# Fitting a minibinder to an ester cyclase

A phenylalanine sat in a loop just beyond the end of a helix, with hydrophobic and charged side chains nearby. It marked our site on the target, an ester cyclase from a Chloroflexota bacterium. Every structure and outcome here was predicted by computer, and none was measured.

The target sequence: MSAEENAALVRRYFAECVARLGGPDRDRALALADELLTDDFVMFYNNDTDEEAGHGRTHHKAFLVTHARNFPDDHWTVEALVAEGDTVACRWRIQSKHARTGSSIDVRAADFFRVRDGRLAELRRFLDFKGLDQQKVRPRT

The starting minibinder: MRKIRVRVVKDYFSDFILIEVVDEETGKEVVVIADKDVDIEDLENLDIEDLEQVDDDPNIFVIR

Computed backbone of the complex, before any changes:
Amino acid sequence: MSAEENAALVRRYFAECVARLGGPDRDRALALADELLTDDFVMFYNNDTDEEAGHGRTHHKAFLVTHARNFPDDHWTVEALVAEGDTVACRWRIQSKHARTGSSIDVRAADFFRVRDGRLAELRRFLDFKGLDQQKVRPRT
Amino acid sequence: MRKIRVRVVKDYFSDFILIEVVDEETGKEVVVIADKDVDIEDLENLDIEDLEQVDDDPNIFVIR
Repeated sequence: MSAEENAALVRRYFAECVARLGGPDRDRALALADELLTDDFVMFYNNDTDEEAGHGRTHHKAFLVTHARNFPDDHWTVEALVAEGDTVACRWRIQSKHARTGSSIDVRAADFFRVRDGRLAELRRFLDFKGLDQQKVRPRT
Repeated sequence: MRKIRVRVVKDYFSDFILIEVVDEETGKEVVVIADKDVDIEDLENLDIEDLEQVDDDPNIFVIR
């Protein structure tokens, strides 16, 4: 697929899959993950090893469900996106309220996707977990 | 009796863990979502028949 098609695939993942898990279209969003992700899709955070990584499309769908349960009213923004070859890199921002603690979060991360056979095959995500953990317990005001 | 292989995968946005369960007879893998503070030593008491299936996905379940 072209770089432009790969960029569109990633934008669809965020806009139609991830962003829709908290609403009435959740079943369709999870079904869309079967179209967008390879069966062997893998997700890495930061310095994750292969053993630490989340392997498989089923695993990633479960990960997305856990996210939606914690942040049912999240707002995802893709702030920048660059595509070249089979690689798509983006920076995104999530603004939400943690369901358990009631604390607001406002976090940015960088994602590197690899595309294979017209589907997302790999996601490497870089995120400041110390900052996120501090926001999760901090009173809003 | 099902044999359970537990692999905990980090979820930095969530208070949940993912429990990977493999049916040794068929090789089918299901994923169970549980609270982070679930007692993993009690997983032998896990009854998948009592679990809530997530959004009609036959391979994803939740425990409270």

The binder laid its strands against the target helix running from T58 to N70, and its loop residue F13 reached that phenylalanine, target F71. Each variant was compared with the parent sequence, meaning the best design up to that point.

## The fourth strand

We began with K36P+V62K. Binder K36 had no lasting target contact, and V62 only grazed target R69. The variant was level by the score, so the parent sequence stayed. It could not be placed reliably, leaving no contacts to interpret.

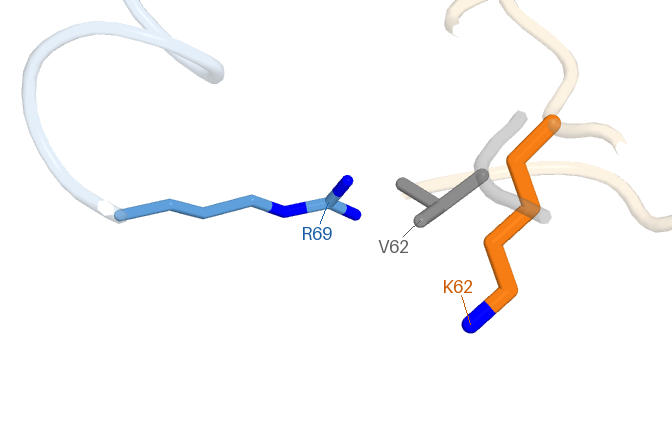
V62K beside target R69, with the old side chain gray, the new one orange and target residues blue. Each close-up shows one of several predicted models, with close polar atoms joined by dashes; the text goes by what most predictions agree on, which may be fewer bonds.

V62F changed the same valine at the fringe of target R69. This was a predicted gain, and it was carried forward. The phenylalanine rested on target V65 and R69, probably because its ring spanned a gap that valine could not.

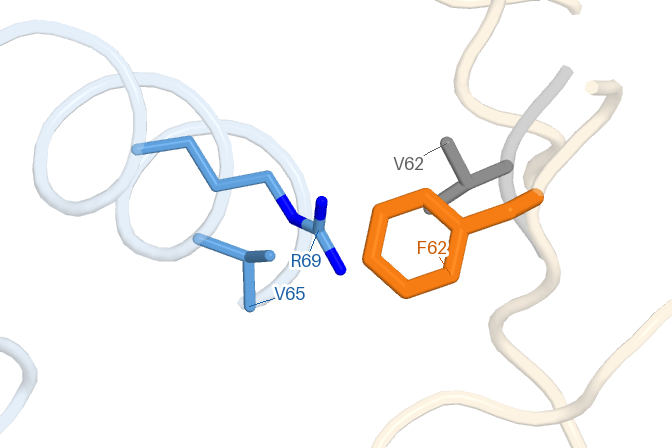
V62F with target V65 and R69.

## The loop between the first two strands

In S14T+F16D, the serine had hydrogen-bonded to target N70, and the phenylalanine had covered target T66, R69 and N70. The pair underperformed in silico and was dropped. Binder T14 lay against the helix, while D16 hydrogen-bonded to target T66 and N70 and paired with R69. Those polar contacts may not have repaid the lost ring, though neither mutation was isolated here.

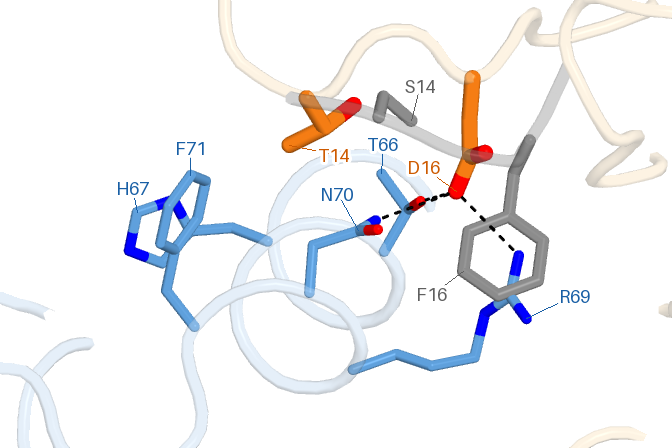
S14T+F16D near target T66, H67, R69 and N70.

Next came F13Y+V31N. Binder F13 now touched target F71 and H98, with a backbone hydrogen bond to N70, and binder V31 sat on target T58 and A62. The result was a large predicted loss, with no dependable pose to explain it.

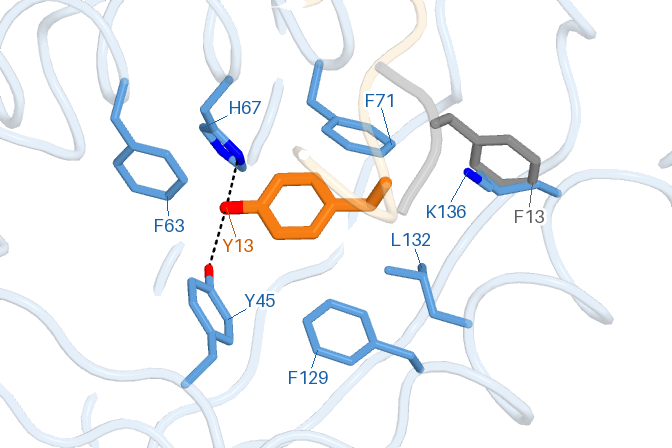
F13Y among target Y45, H67, F71 and L132.

What about F13Y alone, changing only the ring beside target F71 and H98? It was inferior by the score, though less severely. The tyrosine met several target aromatics and hydrogen-bonded to target H67, while binder S14 lost its bond to target N70. The hydroxyl may have shifted the loop unfavorably. The comparison also suggested that V31N had added damage, perhaps by burying an amide.

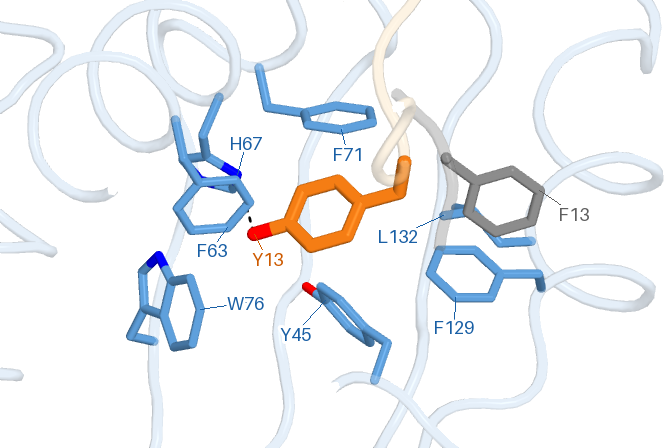
F13Y with target Y45, F63, H67 and F71, the old binder overlaid on the new pose.

Y12K+F16D+V54D introduced three charges. Binder Y12 had touched target L132, F16 had covered target T66, R69 and N70, and V54 had met target V65. The variant was predicted to strengthen binding greatly and became the parent sequence.

In a shifted pose, salt bridges joined binder K12 to target D48, binder D16 to target R100, and binder D54 to target R26. D16 also hydrogen-bonded to target T66 and N70, and binder F13 gained target H67 and V107. Matching charges at separate points probably favored this seating. No single mutation could take the credit, and F16D had already appeared in a losing pair.

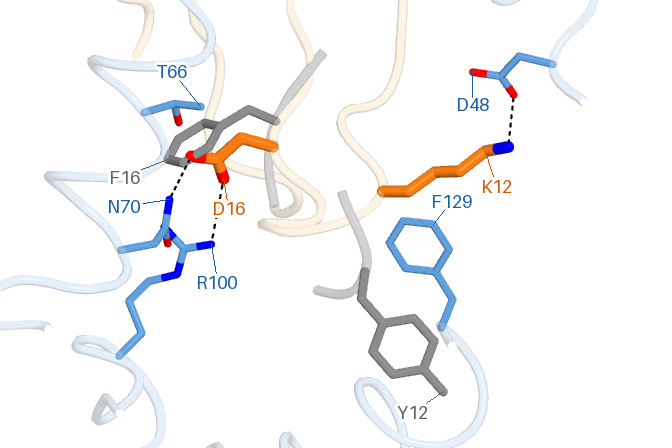
Y12K+F16D with target D48, T66, N70 and R100, the old binder overlaid on the new pose.

F13L+D16T+V31L followed. Binder F13 occupied a pocket of target H67, F71, I105, V107, L127 and L132; D16 held the polar contacts just described; V31 touched target T58, H59 and A62. This variant badly underperformed in silico. Binder L13 reached only target L132, T16 offered target R100 a hydrogen bond in place of a salt bridge, and L31 kept the same partners. An underfilled pocket and a missing charge were both plausible causes.

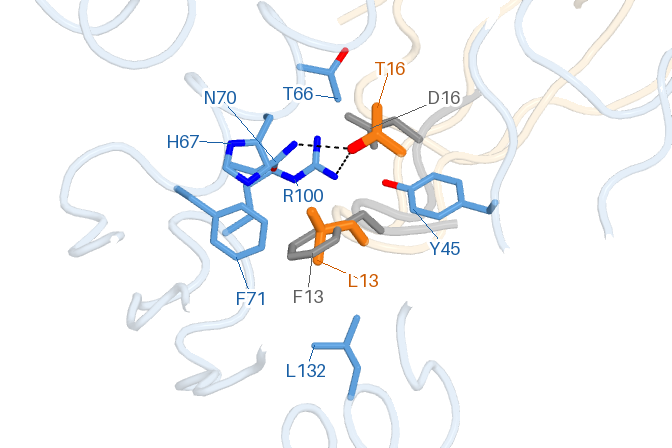
F13L+D16T near target N70, F71, R100 and L132.

## The charged rim

D15N+D54N+D56M removed three acids. Binder D15 had paired with target K136 while lying near target D133; binder D54 and D56 had both paired with target R26. Binding was predicted to weaken. The asparagines made only glancing contacts, and M56 lay across target R26, D27 and L30. Binder D55 took over a bridge to R26, apparently too little compensation.

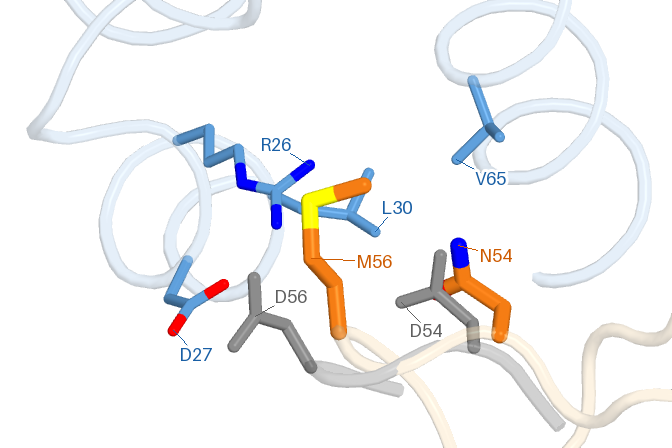
D54N+D56M with target R26, D27, L30 and V65.

In D35Y+F62D, the aspartate had formed a salt bridge with target R100, and the ring had covered target V65 and R69. The variant was far inferior by the score. Binder Y35 leaned on R100, and D62 paired with R69 but left V65. The new ion pair probably could not replace both the old one and the hydrophobic cover.

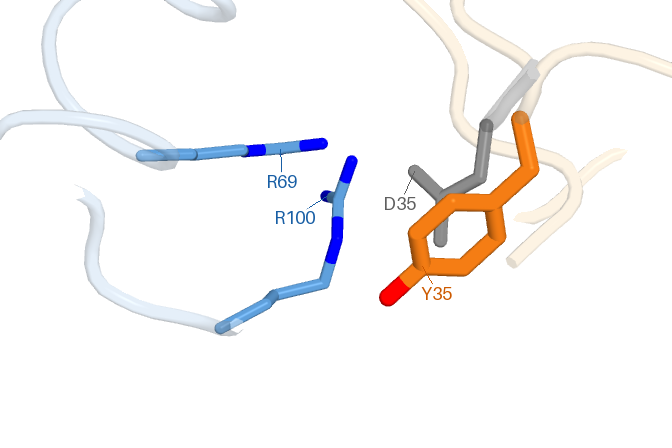
D35Y beside target R69 and R100.

## The strands and loop along the helix

R7H+D11S+E20Q altered an arginine that hydrogen-bonded to the backbone of target E51 and A53, an aspartate against target F63, and a glutamate bonded to target H59. A large predicted loss followed. Binder H7 and S11 scarcely reached the target, although Q20 found the backbone of target H55. Salt bridges to target R100 also disappeared. Shorter side chains on the first strand may have loosened the fit.

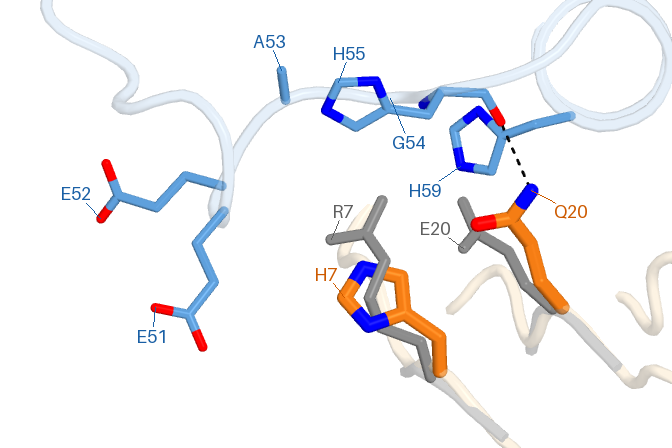
R7H+E20Q near target E51, A53, H55 and H59.

Then came S14P+I33Y+I60L. Binder S14 had touched target N70, I33 had covered target A62, V65 and T66, and I60 had met target K61 and A62. The combination was predicted to weaken binding sharply, and no trustworthy pose emerged. Proline might have strained the loop, or tyrosine crowded the helix, but there were no contacts to check.

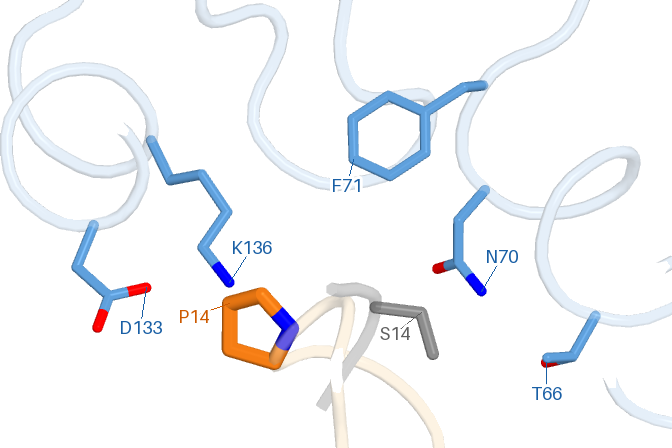
S14P near target T66, N70 and F71, the variant overlaid on the earlier pose.

V9S+I60Y replaced a valine on target H59 and that same isoleucine on target K61 and A62. In silico, it underperformed by a wide margin. Binder S9 only brushed H59, and Y60 found no stable partner. Losing two compact hydrophobic contacts was the likely cost.

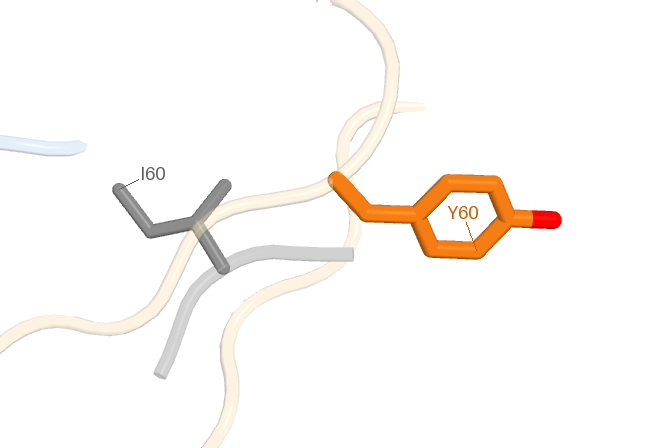
I60Y, with the old binder overlaid on the new pose and no target residue near enough to draw.

S14Q lengthened the serine beside target N70. It brought a predicted loss. The glutamine reached target T66, H67, N70 and F71, while binder D35 lost its bridge to target R100. Touching more residues did not help, perhaps because a long polar side chain was costly to accommodate there.

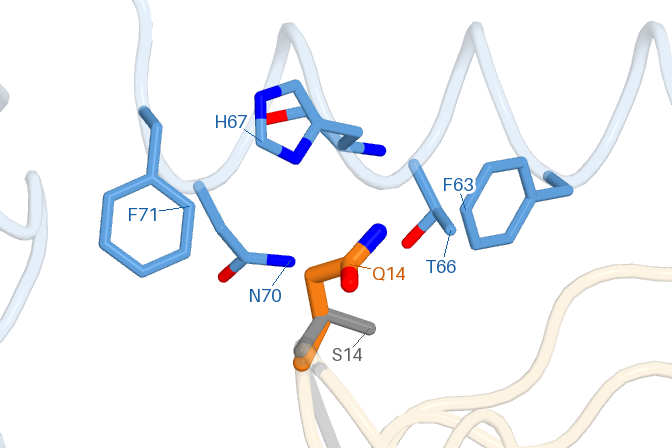
S14Q with target T66, H67, N70 and F71.

F62L exchanged the ring on target V65 and R69 for a branched side chain. Predicted binding was essentially unchanged, and phenylalanine stayed. Leucine kept only R69, which also gained a salt bridge from binder D16, possibly offsetting the lost contact.

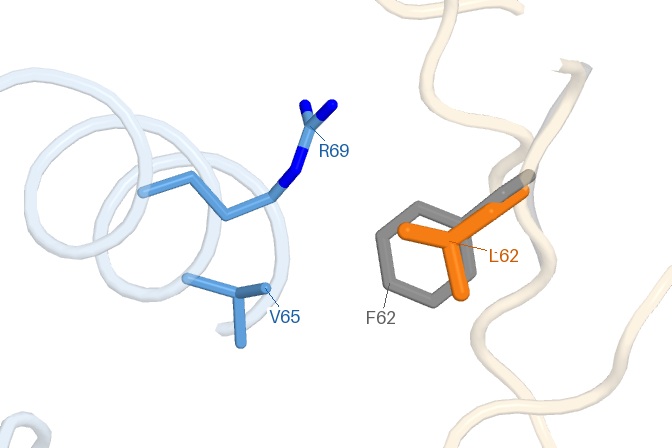
F62L beside target V65 and R69.

F62W enlarged the same ring over target V65 and R69. It tied with the parent sequence in silico and was not kept. Tryptophan retained both partners, suggesting that phenylalanine already covered the useful surface.

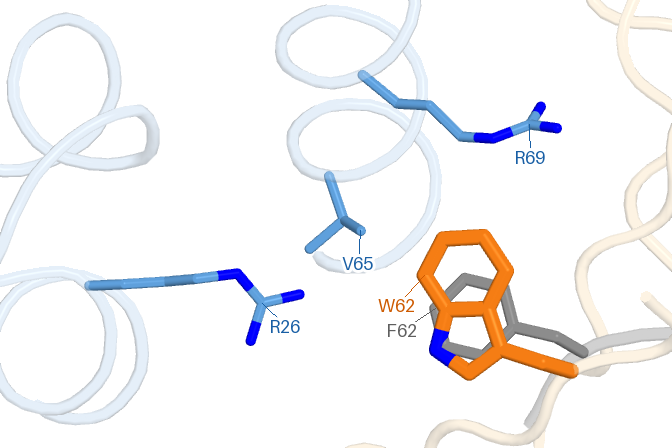
F62W with target R26, V65 and R69.

L18F changed a leucine nestled against target H59, A62 and F63. By the score, it was inferior. The ring kept those neighbors, but binder F13 lost target V107 and binder S14 lost target N70. Extra bulk on the strand may have displaced the adjoining loop.

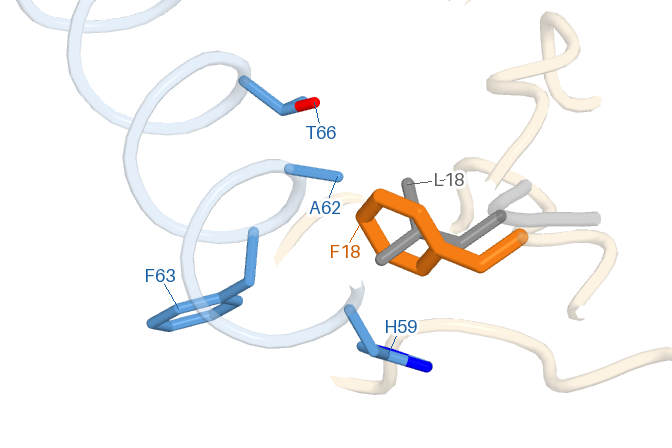
L18F against target H59, A62, F63 and T66.

## The pocket and the two ends of the helix

F13Y+E29Q changed the ring in the pocket around target F71, along with a glutamate that skimmed target H55, G56, T58 and H59. It outperformed the parent sequence in silico, and both mutations were carried forward. Binder Y13 kept most of the pocket contacts, while Q29 hydrogen-bonded to the backbone of target H55 and rested on T58.

Glutamine can donate a hydrogen bond where charged glutamate cannot, which offered one explanation. Tyrosine, unfavorable alone earlier, might also have suited the shifted pose. Their contributions were not separated.

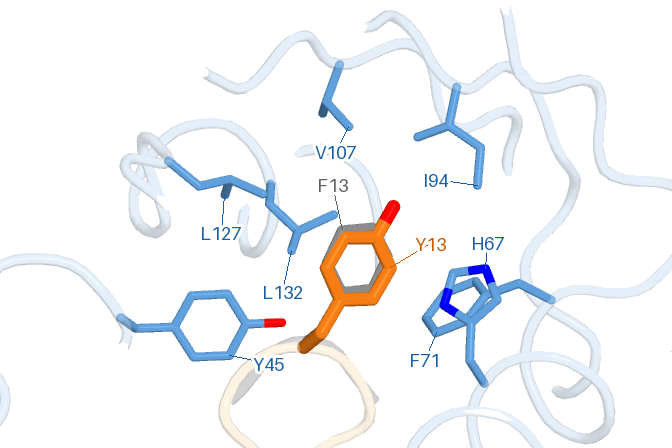
F13Y among target H67, F71, V107, L127 and L132.

K3N+V6L+S14T changed two binder residues with no persistent target contact, plus the serine on target N70. There was neither a predicted gain nor a loss, so the parent sequence stood. Binder N3 and L6 stayed out of the interface, and T14 added target T66 and H67 without evident benefit.

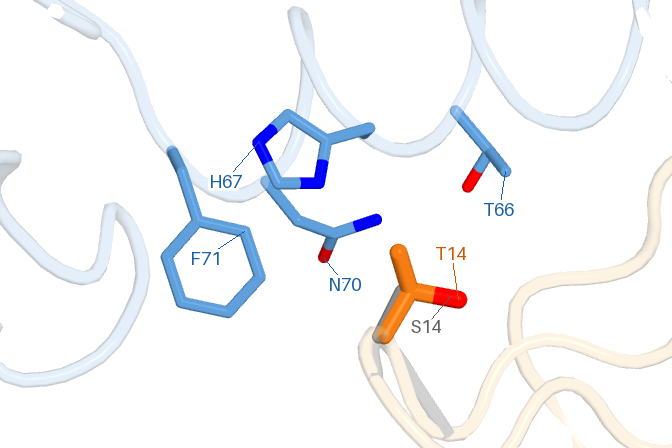
S14T near target T66, H67, N70 and F71.

S14T by itself isolated the change beside target N70. It came out even by the score and was left behind. Threonine again touched target T66, H67 and N70, while binder Y13 lost target V107. In this pose, an extra methyl group seemed merely tolerated.

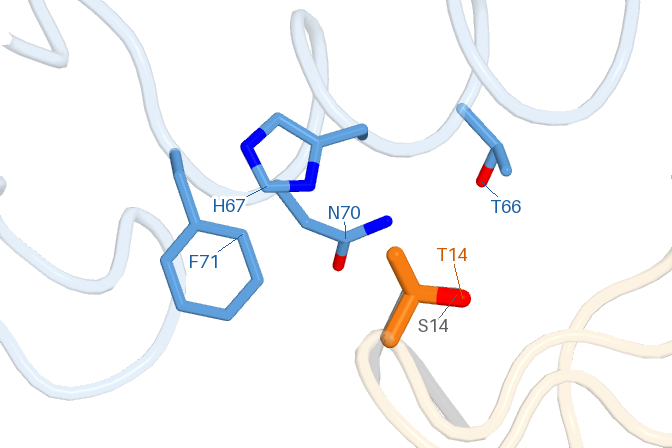
The single mutation S14T with target T66, H67, N70 and F71.

## The whole interface

The best design carried Y12K+F13Y+F16D+E29Q+V54D+V62F. It was far superior to the start by the score, with a confidently predicted interface.

Its sequence: MRKIRVRVVKDKYSDDILIEVVDEETGKQVVVIADKDVDIEDLENLDIEDLEQDDDDPNIFFIR

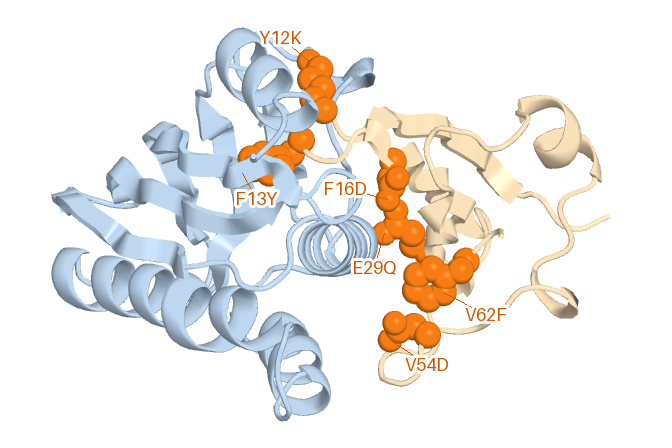
The final complex, with the target pale blue, the binder pale orange and side chains that differ from the start as orange spheres.

So what did this target want? The predictions favored an aromatic ring at binder position 13, filling the pocket around target F71; tyrosine's merit depended on its context or its companion mutation. Along the target helix, they favored compact hydrophobic side chains at binder positions 9, 18, 31, 33 and 60. Position 62 did best with a hydrophobe larger than valine, and position 14 with something small, serine or threonine.

Around that core, the favored design matched charges: binder K12 to target D48, binder D15 to target K136, binder D16 to target R100, and binder D54 and D56 to target R26. Binder R7, E20 and Q29 supplied hydrogen bonds near the start of the helix.

The predictions argued against phenylalanine at binder position 18 and glutamine at 14. Less directly, because those mutations came in groups, they also argued against shrinking the pocket residue, making the strands' hydrophobic contacts polar, and removing acids that faced the target's basic residues.